The target is a nuclear transport factor 2 family protein from Streptomyces. The site combines several beta strands with neighbouring helical and loop residues, and the binder is a nanobody (VHH).

Target sequence: MFALQGRLRFANNEPMTGPDAIEAGVKGLFTTVEGLDHTVLHEWADGADTIVELSVDYHRLDGSTATVPVVSIWRTGESGLIDDYRVYFDLAPVST

Starting nanobody: QWQLVESGGGLVQAGGSLRLSCTASGFDLSKYITGWYRQTAGNEREWVAFILILGTTRYADSVKGRFTISRDNAKNTVYLQMNSLKPEDTAVYYCAASRLFTRRGRSYWGQGTPVTVSS

All structures here are computed, and every judgement about binding comes from a predicted interface, with nothing measured. Residues are numbered sequentially along each chain, without an antibody numbering scheme. Each candidate is made from the best design so far and compared with it, and substitutions are carried forward only where stated.

## Candidate 1

In the binder's CDR2, Leu52 touches target Glu43 and Thr50, while Arg58 touches target Ala45 and Ala48 and hydrogen-bonds to Gly47 and Thr50. What do Leu52Ile and Arg58Asn do together?

Prediction: Predicted binding is reduced. The nanobody cannot be placed reliably, so contacts offer no explanation, and neither substitution can be singled out.

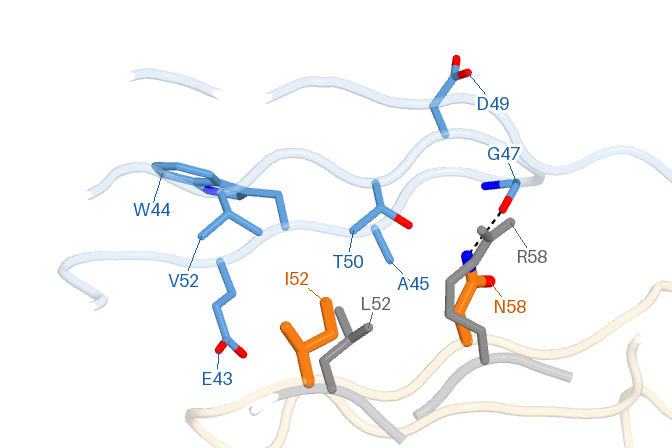
Leu52Ile and Arg58Asn near target Glu43, Ala45 and Thr50, with old side chains gray, new ones orange and target residues blue. Only one of the repeated predictions is pictured each time, with dashes for its possible hydrogen bonds; some don't hold up in repeat predictions, and the text doesn't count them.

## Candidate 2

In CDR3, Arg103 rests against target Phe30 and hydrogen-bonds to the backbone of target Glu34. How does Arg103Lys fare?

Prediction: Predicted binding is essentially unchanged. Lysine keeps both contacts and adds a salt bridge to Glu34, yet the two long, positive side chains seem interchangeable here. Arginine stays.

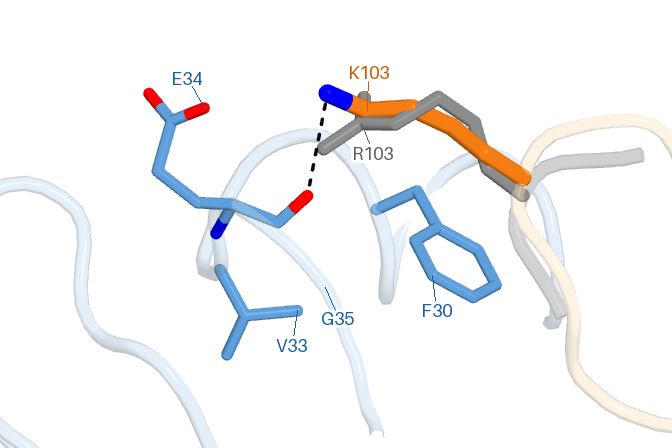
Arg103Lys beside target Phe30 and Glu34.

## Candidate 3

What if Arg103Glu reverses the charge of the same residue, which contacts target Phe30 and Glu34?

Prediction: Predicted affinity is higher, and Glu103 is carried forward. The nanobody shifts, bringing Glu103 against target His38, binder Phe101 against target Phe2 and Ile22, and binder Thr102 against target Phe10. The gain may come from this reseating of CDR3 as much as from charge.

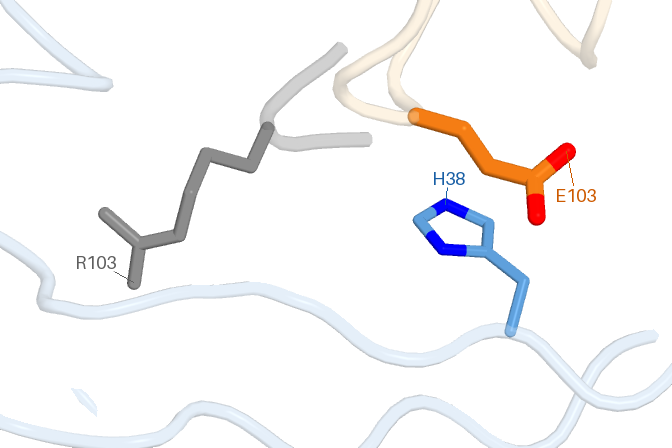
Arg103Glu near target His38, with the old binder laid onto the new pose.

## Candidate 4

Binder Leu54 in CDR2 touches target Val40, His42 and Glu43, and its backbone bonds to Glu43. Binder Glu103 touches target His38. What follows from Leu54Phe with Glu103Asp?

Prediction: Predicted binding is greatly reduced, and no dependable placement emerges. The ring might crowd the strand, or the shorter acid might fall short of His38, but there are no contacts to check either idea.

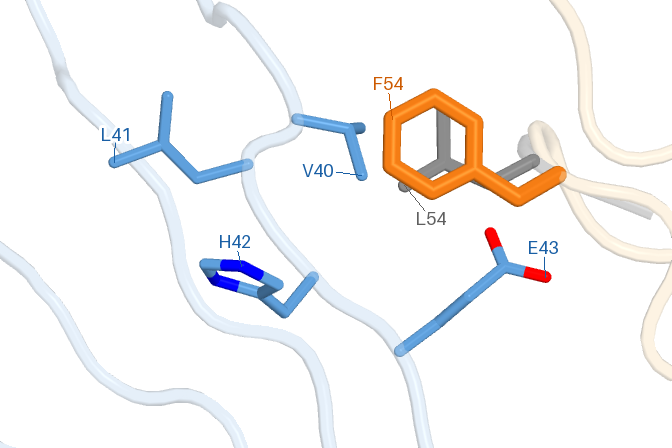
Leu54Phe beside target Val40, His42 and Glu43.

## Candidate 5

Binder Leu52 now touches target Glu43, and Leu100 in CDR3 lies against target Leu54 and Trp74. How does Leu52Ile with Leu100Ala compare?

Prediction: Predicted affinity is much lower. The binding geometry is again uncertain. Alanine plausibly removes useful hydrophobic surface, though Ile52 may contribute to the loss.

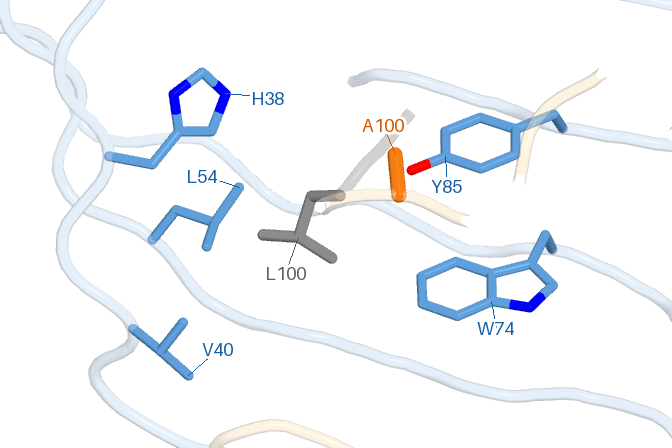
Leu100Ala near target Leu54 and Trp74, with the variant laid onto the earlier design's pose.

## Candidate 6

Binder Arg58 contacts target Ala45, Gly47, Ala48 and Thr50, and binder Leu100 meets target Leu54 and Trp74. What happens with Arg58Lys and Leu100Phe?

Prediction: Predicted binding is greatly improved, and both substitutions are kept. Phe100 retains leucine's partners and adds target His38, Val40 and Val52. Lys58 touches Ala45 and hydrogen-bonds to Thr50 and the Ala48 backbone, while framework Trp47 gains bonds to the backbone of target Gly77 and Glu78. The ring probably fills a largely hydrophobic pocket more completely, although this pair cannot apportion the credit.

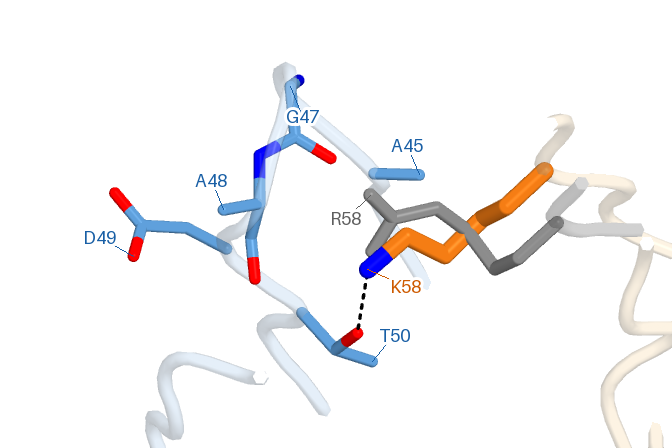
Arg58Lys among target Ala45, Ala48 and Thr50.

## Candidate 7

Binder Phe100 sits among target His38, Val40, Val52, Leu54 and Trp74. What is the effect of Phe100Thr?

Prediction: The result is a far lower predicted affinity. Threonine only grazes target His38 and Tyr85, and binder Arg99 and Glu103 lose their hydrogen bonds to His38. A small, polar side chain probably leaves the pocket underfilled, despite new contacts elsewhere in CDR3.

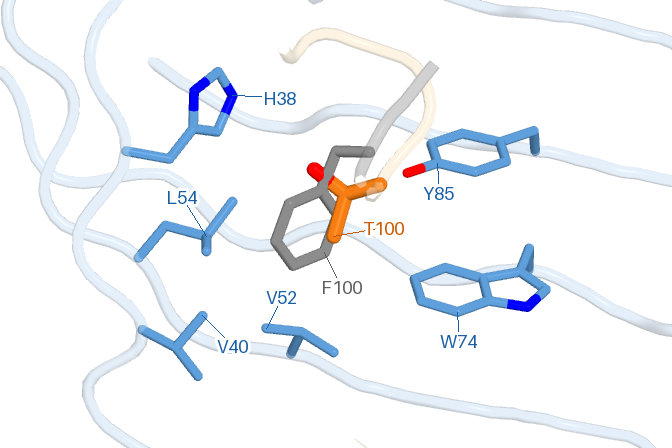
Phe100Thr among target His38, Val52, Trp74 and Tyr85.

## Candidate 8

Binder Arg99 hydrogen-bonds to the backbone of target His38, and its neighbour Phe100 occupies the pocket by target Trp74. What do Arg99His and Phe100Met bring?

Prediction: Predicted binding is sharply reduced. His99 makes no lasting contact. Met100 keeps target Val52 and Trp74 and gains a backbone bond to target Tyr85, but loses the rest of the pocket. A flexible chain may replace a broad ring poorly, and the lost arginine bond may matter too.

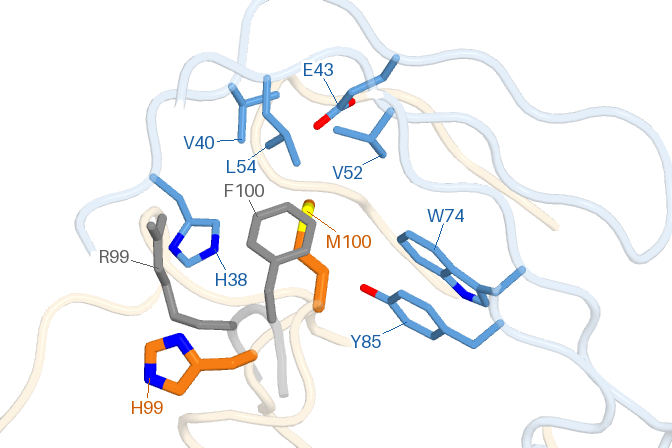
Arg99His and Phe100Met near target His38, Val52, Trp74 and Tyr85.

## Candidate 9

Ile53 in CDR2 touches target Val40 and bonds through its backbone to target Glu43. Thr102 in CDR3 hydrogen-bonds to target His38. How do Ile53Leu and Thr102Ser fare?

Prediction: Together they lower predicted affinity. Leu53 preserves its contacts, but Ser102 merely brushes target Phe30, and binder Arg99 and Glu103 lose their bonds to His38. This suggests a loosened CDR3, though neither substitution is isolated.

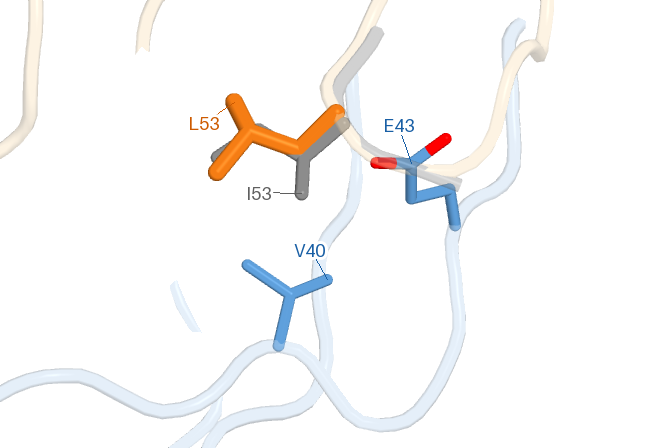
Ile53Leu beside target Val40 and Glu43.

## Candidate 10

Thr102Leu removes the binder hydroxyl that bonds to target His38. What does the exchange do?

Prediction: Predicted binding is improved, and Leu102 joins the best design so far. It lies against target Phe10, Val26 and Leu36, while binder Phe101 trades target Leu8 for Ile22. Covering this nonpolar patch appears to be worth more than the hydrogen bond.

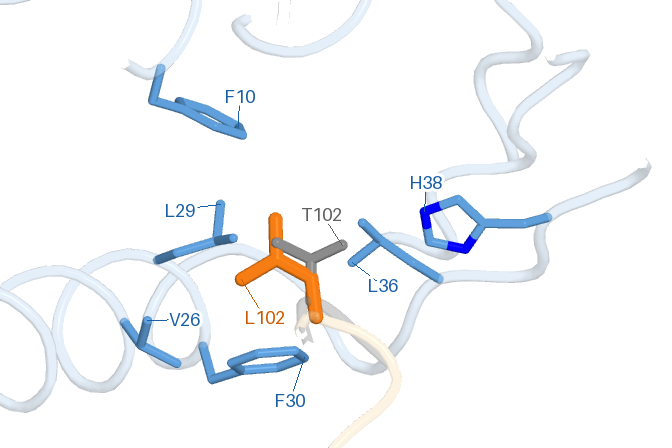
Thr102Leu among target Phe10, Val26, Leu36 and His38.

## Candidate 11

Binder Leu54 touches target Val40, His42 and Glu43, and binder Leu102 touches target Phe10, Val26 and Leu36. What about Leu54Ala with Leu102Pro?

Prediction: Predicted affinity is lower. Ala54 holds only Glu43, backbone bond included, and Pro102 no longer reaches Phe10. Both smaller residues give up packing, so either could account for the decline.

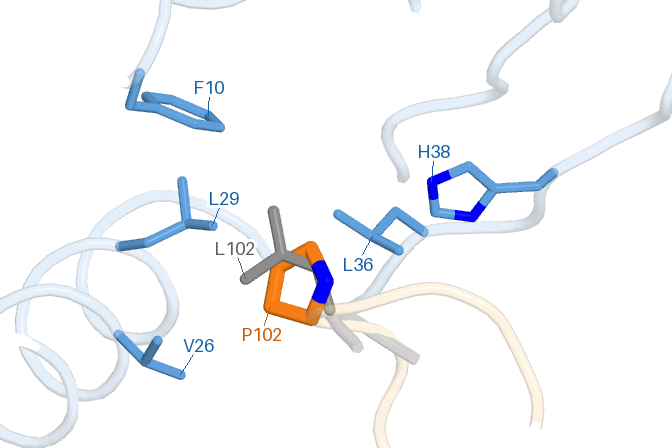
Leu102Pro near target Phe10, Val26 and Leu36.

## Candidate 12

Binder Arg99 bonds to the backbone of target His38. What does Arg99His do alone?

Prediction: It reduces predicted binding. His99 finds no stable partner, binder Glu103 loses its bond to the His38 backbone, and binder Leu102 leaves target Leu36. Histidine probably lacks the reach to anchor the loop.

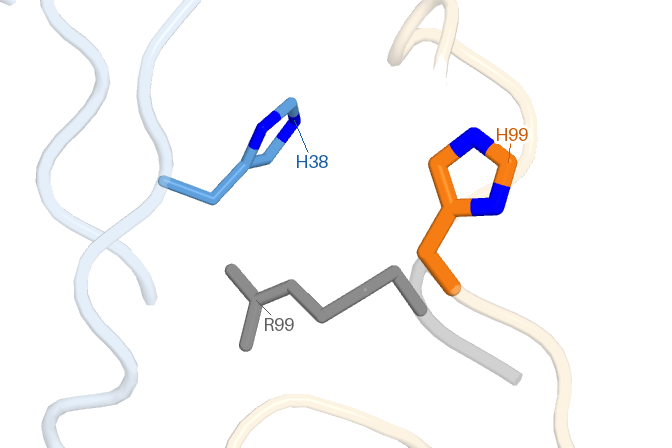
Arg99His beside target His38.

## Candidate 13

With the same arginine bond to target His38 in place, how does Arg99Thr compare?

Prediction: Predicted affinity is again lower. Thr99 has no persistent contact, and binder Leu102 loses target Leu36. Both replacements suggest that this position needs a long hydrogen-bond donor, beyond polarity alone.

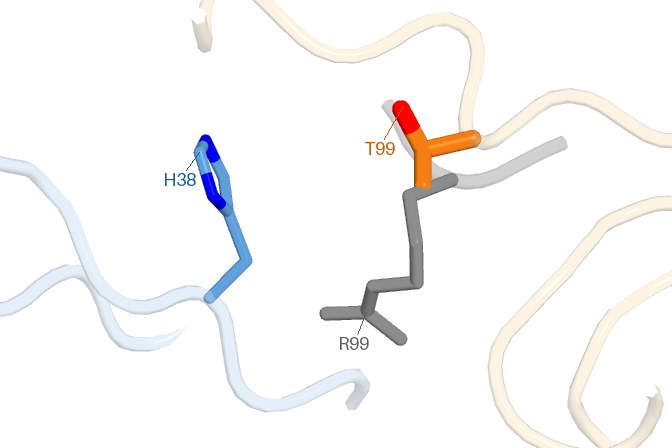
Arg99Thr beside target His38.

## Candidate 14

Binder Leu52 rests against target Glu43 and Thr50. What comes of Leu52Val?

Prediction: Predicted binding is reduced. Valine reaches only Glu43. Binder Lys58 gains a bond to the backbone of target Asp49, but binder Trp47 loses target Gly77 and Glu78. The shorter side chain may alter how this flank of the nanobody sits.

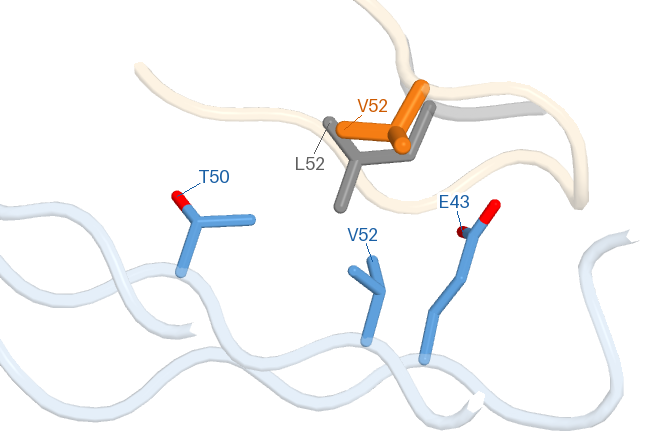
Leu52Val near target Glu43, Thr50 and Val52.

## Candidate 15

Binder Phe100 occupies the pocket by target Trp74, and binder Leu102 covers target Phe10, Val26 and Leu36. What do Phe100Leu and Leu102Thr do together?

Prediction: Predicted affinity is far lower. Leu100 misses target Val40 and Val52, and Thr102 exchanges its patch for a bond to target His38, whose backbone loses binder Arg99 and Glu103. Lost hydrophobic packing is the likely cause, and retaining binder Lys58 does not offset it.

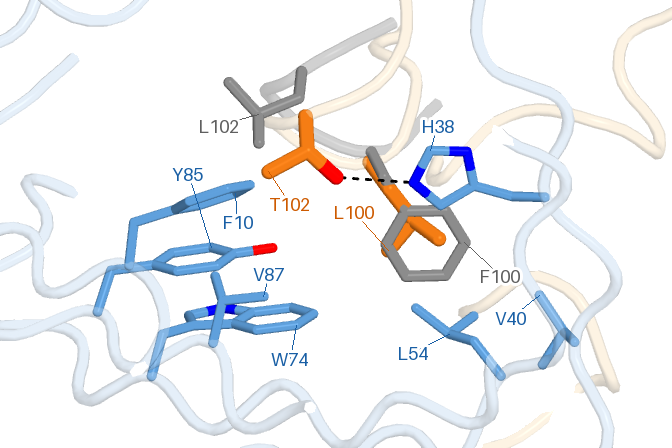
Phe100Leu and Leu102Thr among target Phe10, His38, Val40 and Trp74.

## Candidate 16

Binder Leu102 contacts target Phe10, Val26 and Leu36. How does Leu102Lys fare?

Prediction: Predicted binding is strongly reduced. Lysine lies along target Phe30 and Leu36, forming a backbone bond with the latter, but leaves Phe10 and Val26. Binder Arg99, Phe101 and Arg104 also lose contacts. A charged tip probably cannot settle into the nonpolar patch.

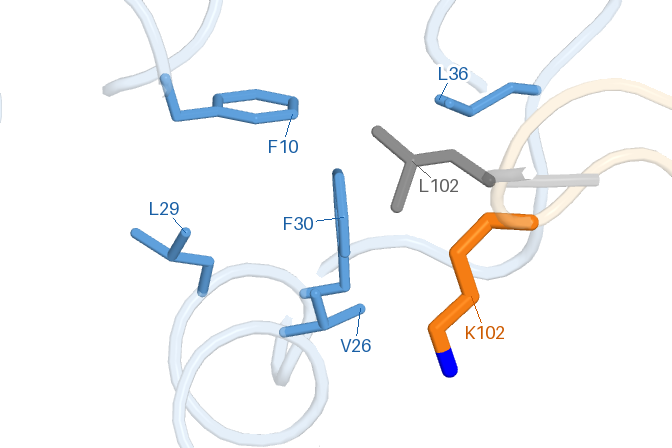
Leu102Lys among target Phe10, Val26, Phe30 and Leu36.

## Candidate 17

Binder Glu103 hydrogen-bonds to the side chain and backbone of target His38, while lying near the like charge of target Asp37. What does Glu103Arg do?

Prediction: The reversal lowers predicted affinity. Arginine only skims target Phe30, Leu36 and His38, and binder Arg99 loses its bond. The His38 hydrogen bonds apparently outweigh any repulsion from Asp37.

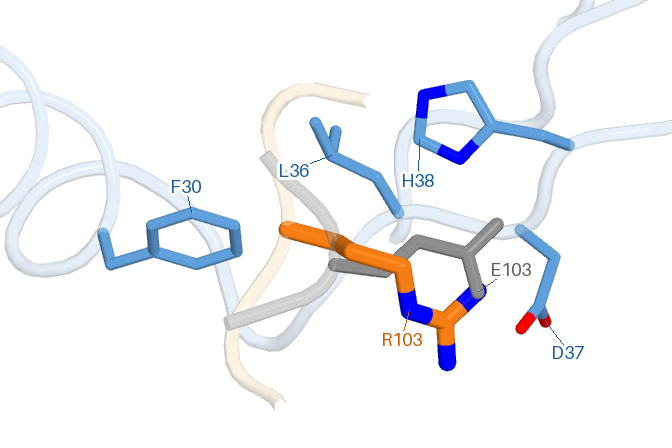
Glu103Arg near target Phe30, Leu36, Asp37 and His38.

## Candidate 18

Binder Ile53 touches target Val40, and its backbone bonds to target Glu43. What is the effect of Ile53Pro?

Prediction: Predicted binding is reduced. Proline keeps Val40 but loses the Glu43 bond, and binder Trp47 parts from target Gly77 and Glu78. The likely reason is that proline has no backbone amide hydrogen to donate.

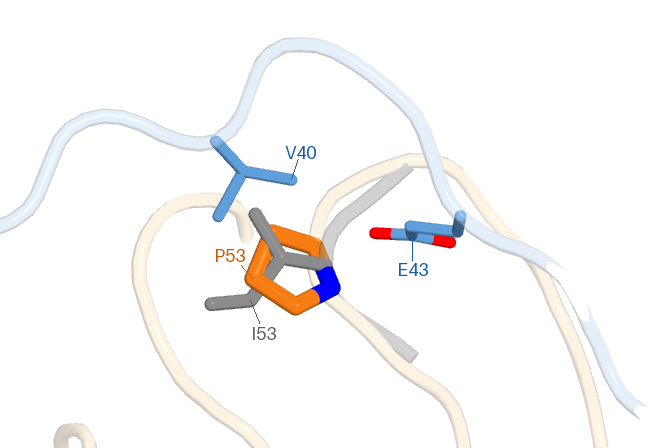
Ile53Pro beside target Val40 and Glu43.

## What the target wants

Candidate 10 is the best design overall. It carries Arg58Lys, Leu100Phe, Thr102Leu and Arg103Glu, its interface is modelled with confidence, and its predicted affinity is much higher than that of the start.

Final nanobody: QWQLVESGGGLVQAGGSLRLSCTASGFDLSKYITGWYRQTAGNEREWVAFILILGTTKYADSVKGRFTISRDNAKNTVYLQMNSLKPEDTAVYYCAASRFFLERGRSYWGQGTPVTVSS

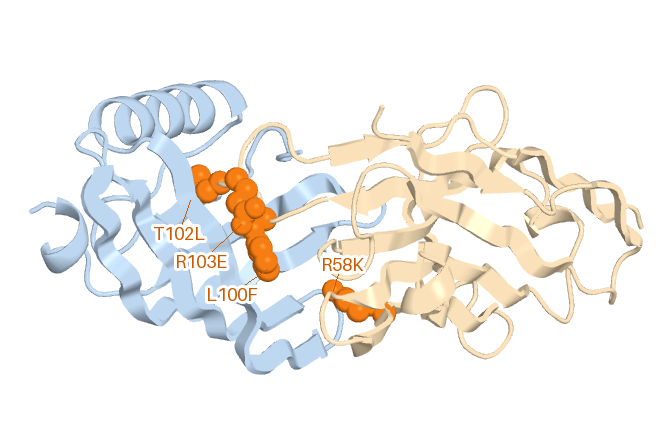
The final complex, with the target pale blue, the binder pale orange and the side chains that differ from the start as orange spheres.

The predictions favor a hydrophobic centre in CDR3. Binder position 100 is best served by an aromatic ring against target Val40, Val52, Leu54 and Trp74, and position 102 by leucine against target Phe10, Val26 and Leu36. Binder Phe101 adds packing between them, though it is never varied. On either side, a long donor at 99 and glutamate at 103 hold target His38.

In CDR2, the predictions favor leucine at 52 and a backbone free to hydrogen-bond to target Glu43 along positions 53 to 56. Binder Leu54 and Lys58 fit this surface, but the evidence for them comes only from paired substitutions. Framework Trp47 extends the interface to the target loop around Glu78.

The modelled results argue against smaller side chains at binder positions 52, 99 and 100, polar or charged ones at 102, a positive charge at 103, and proline at 53.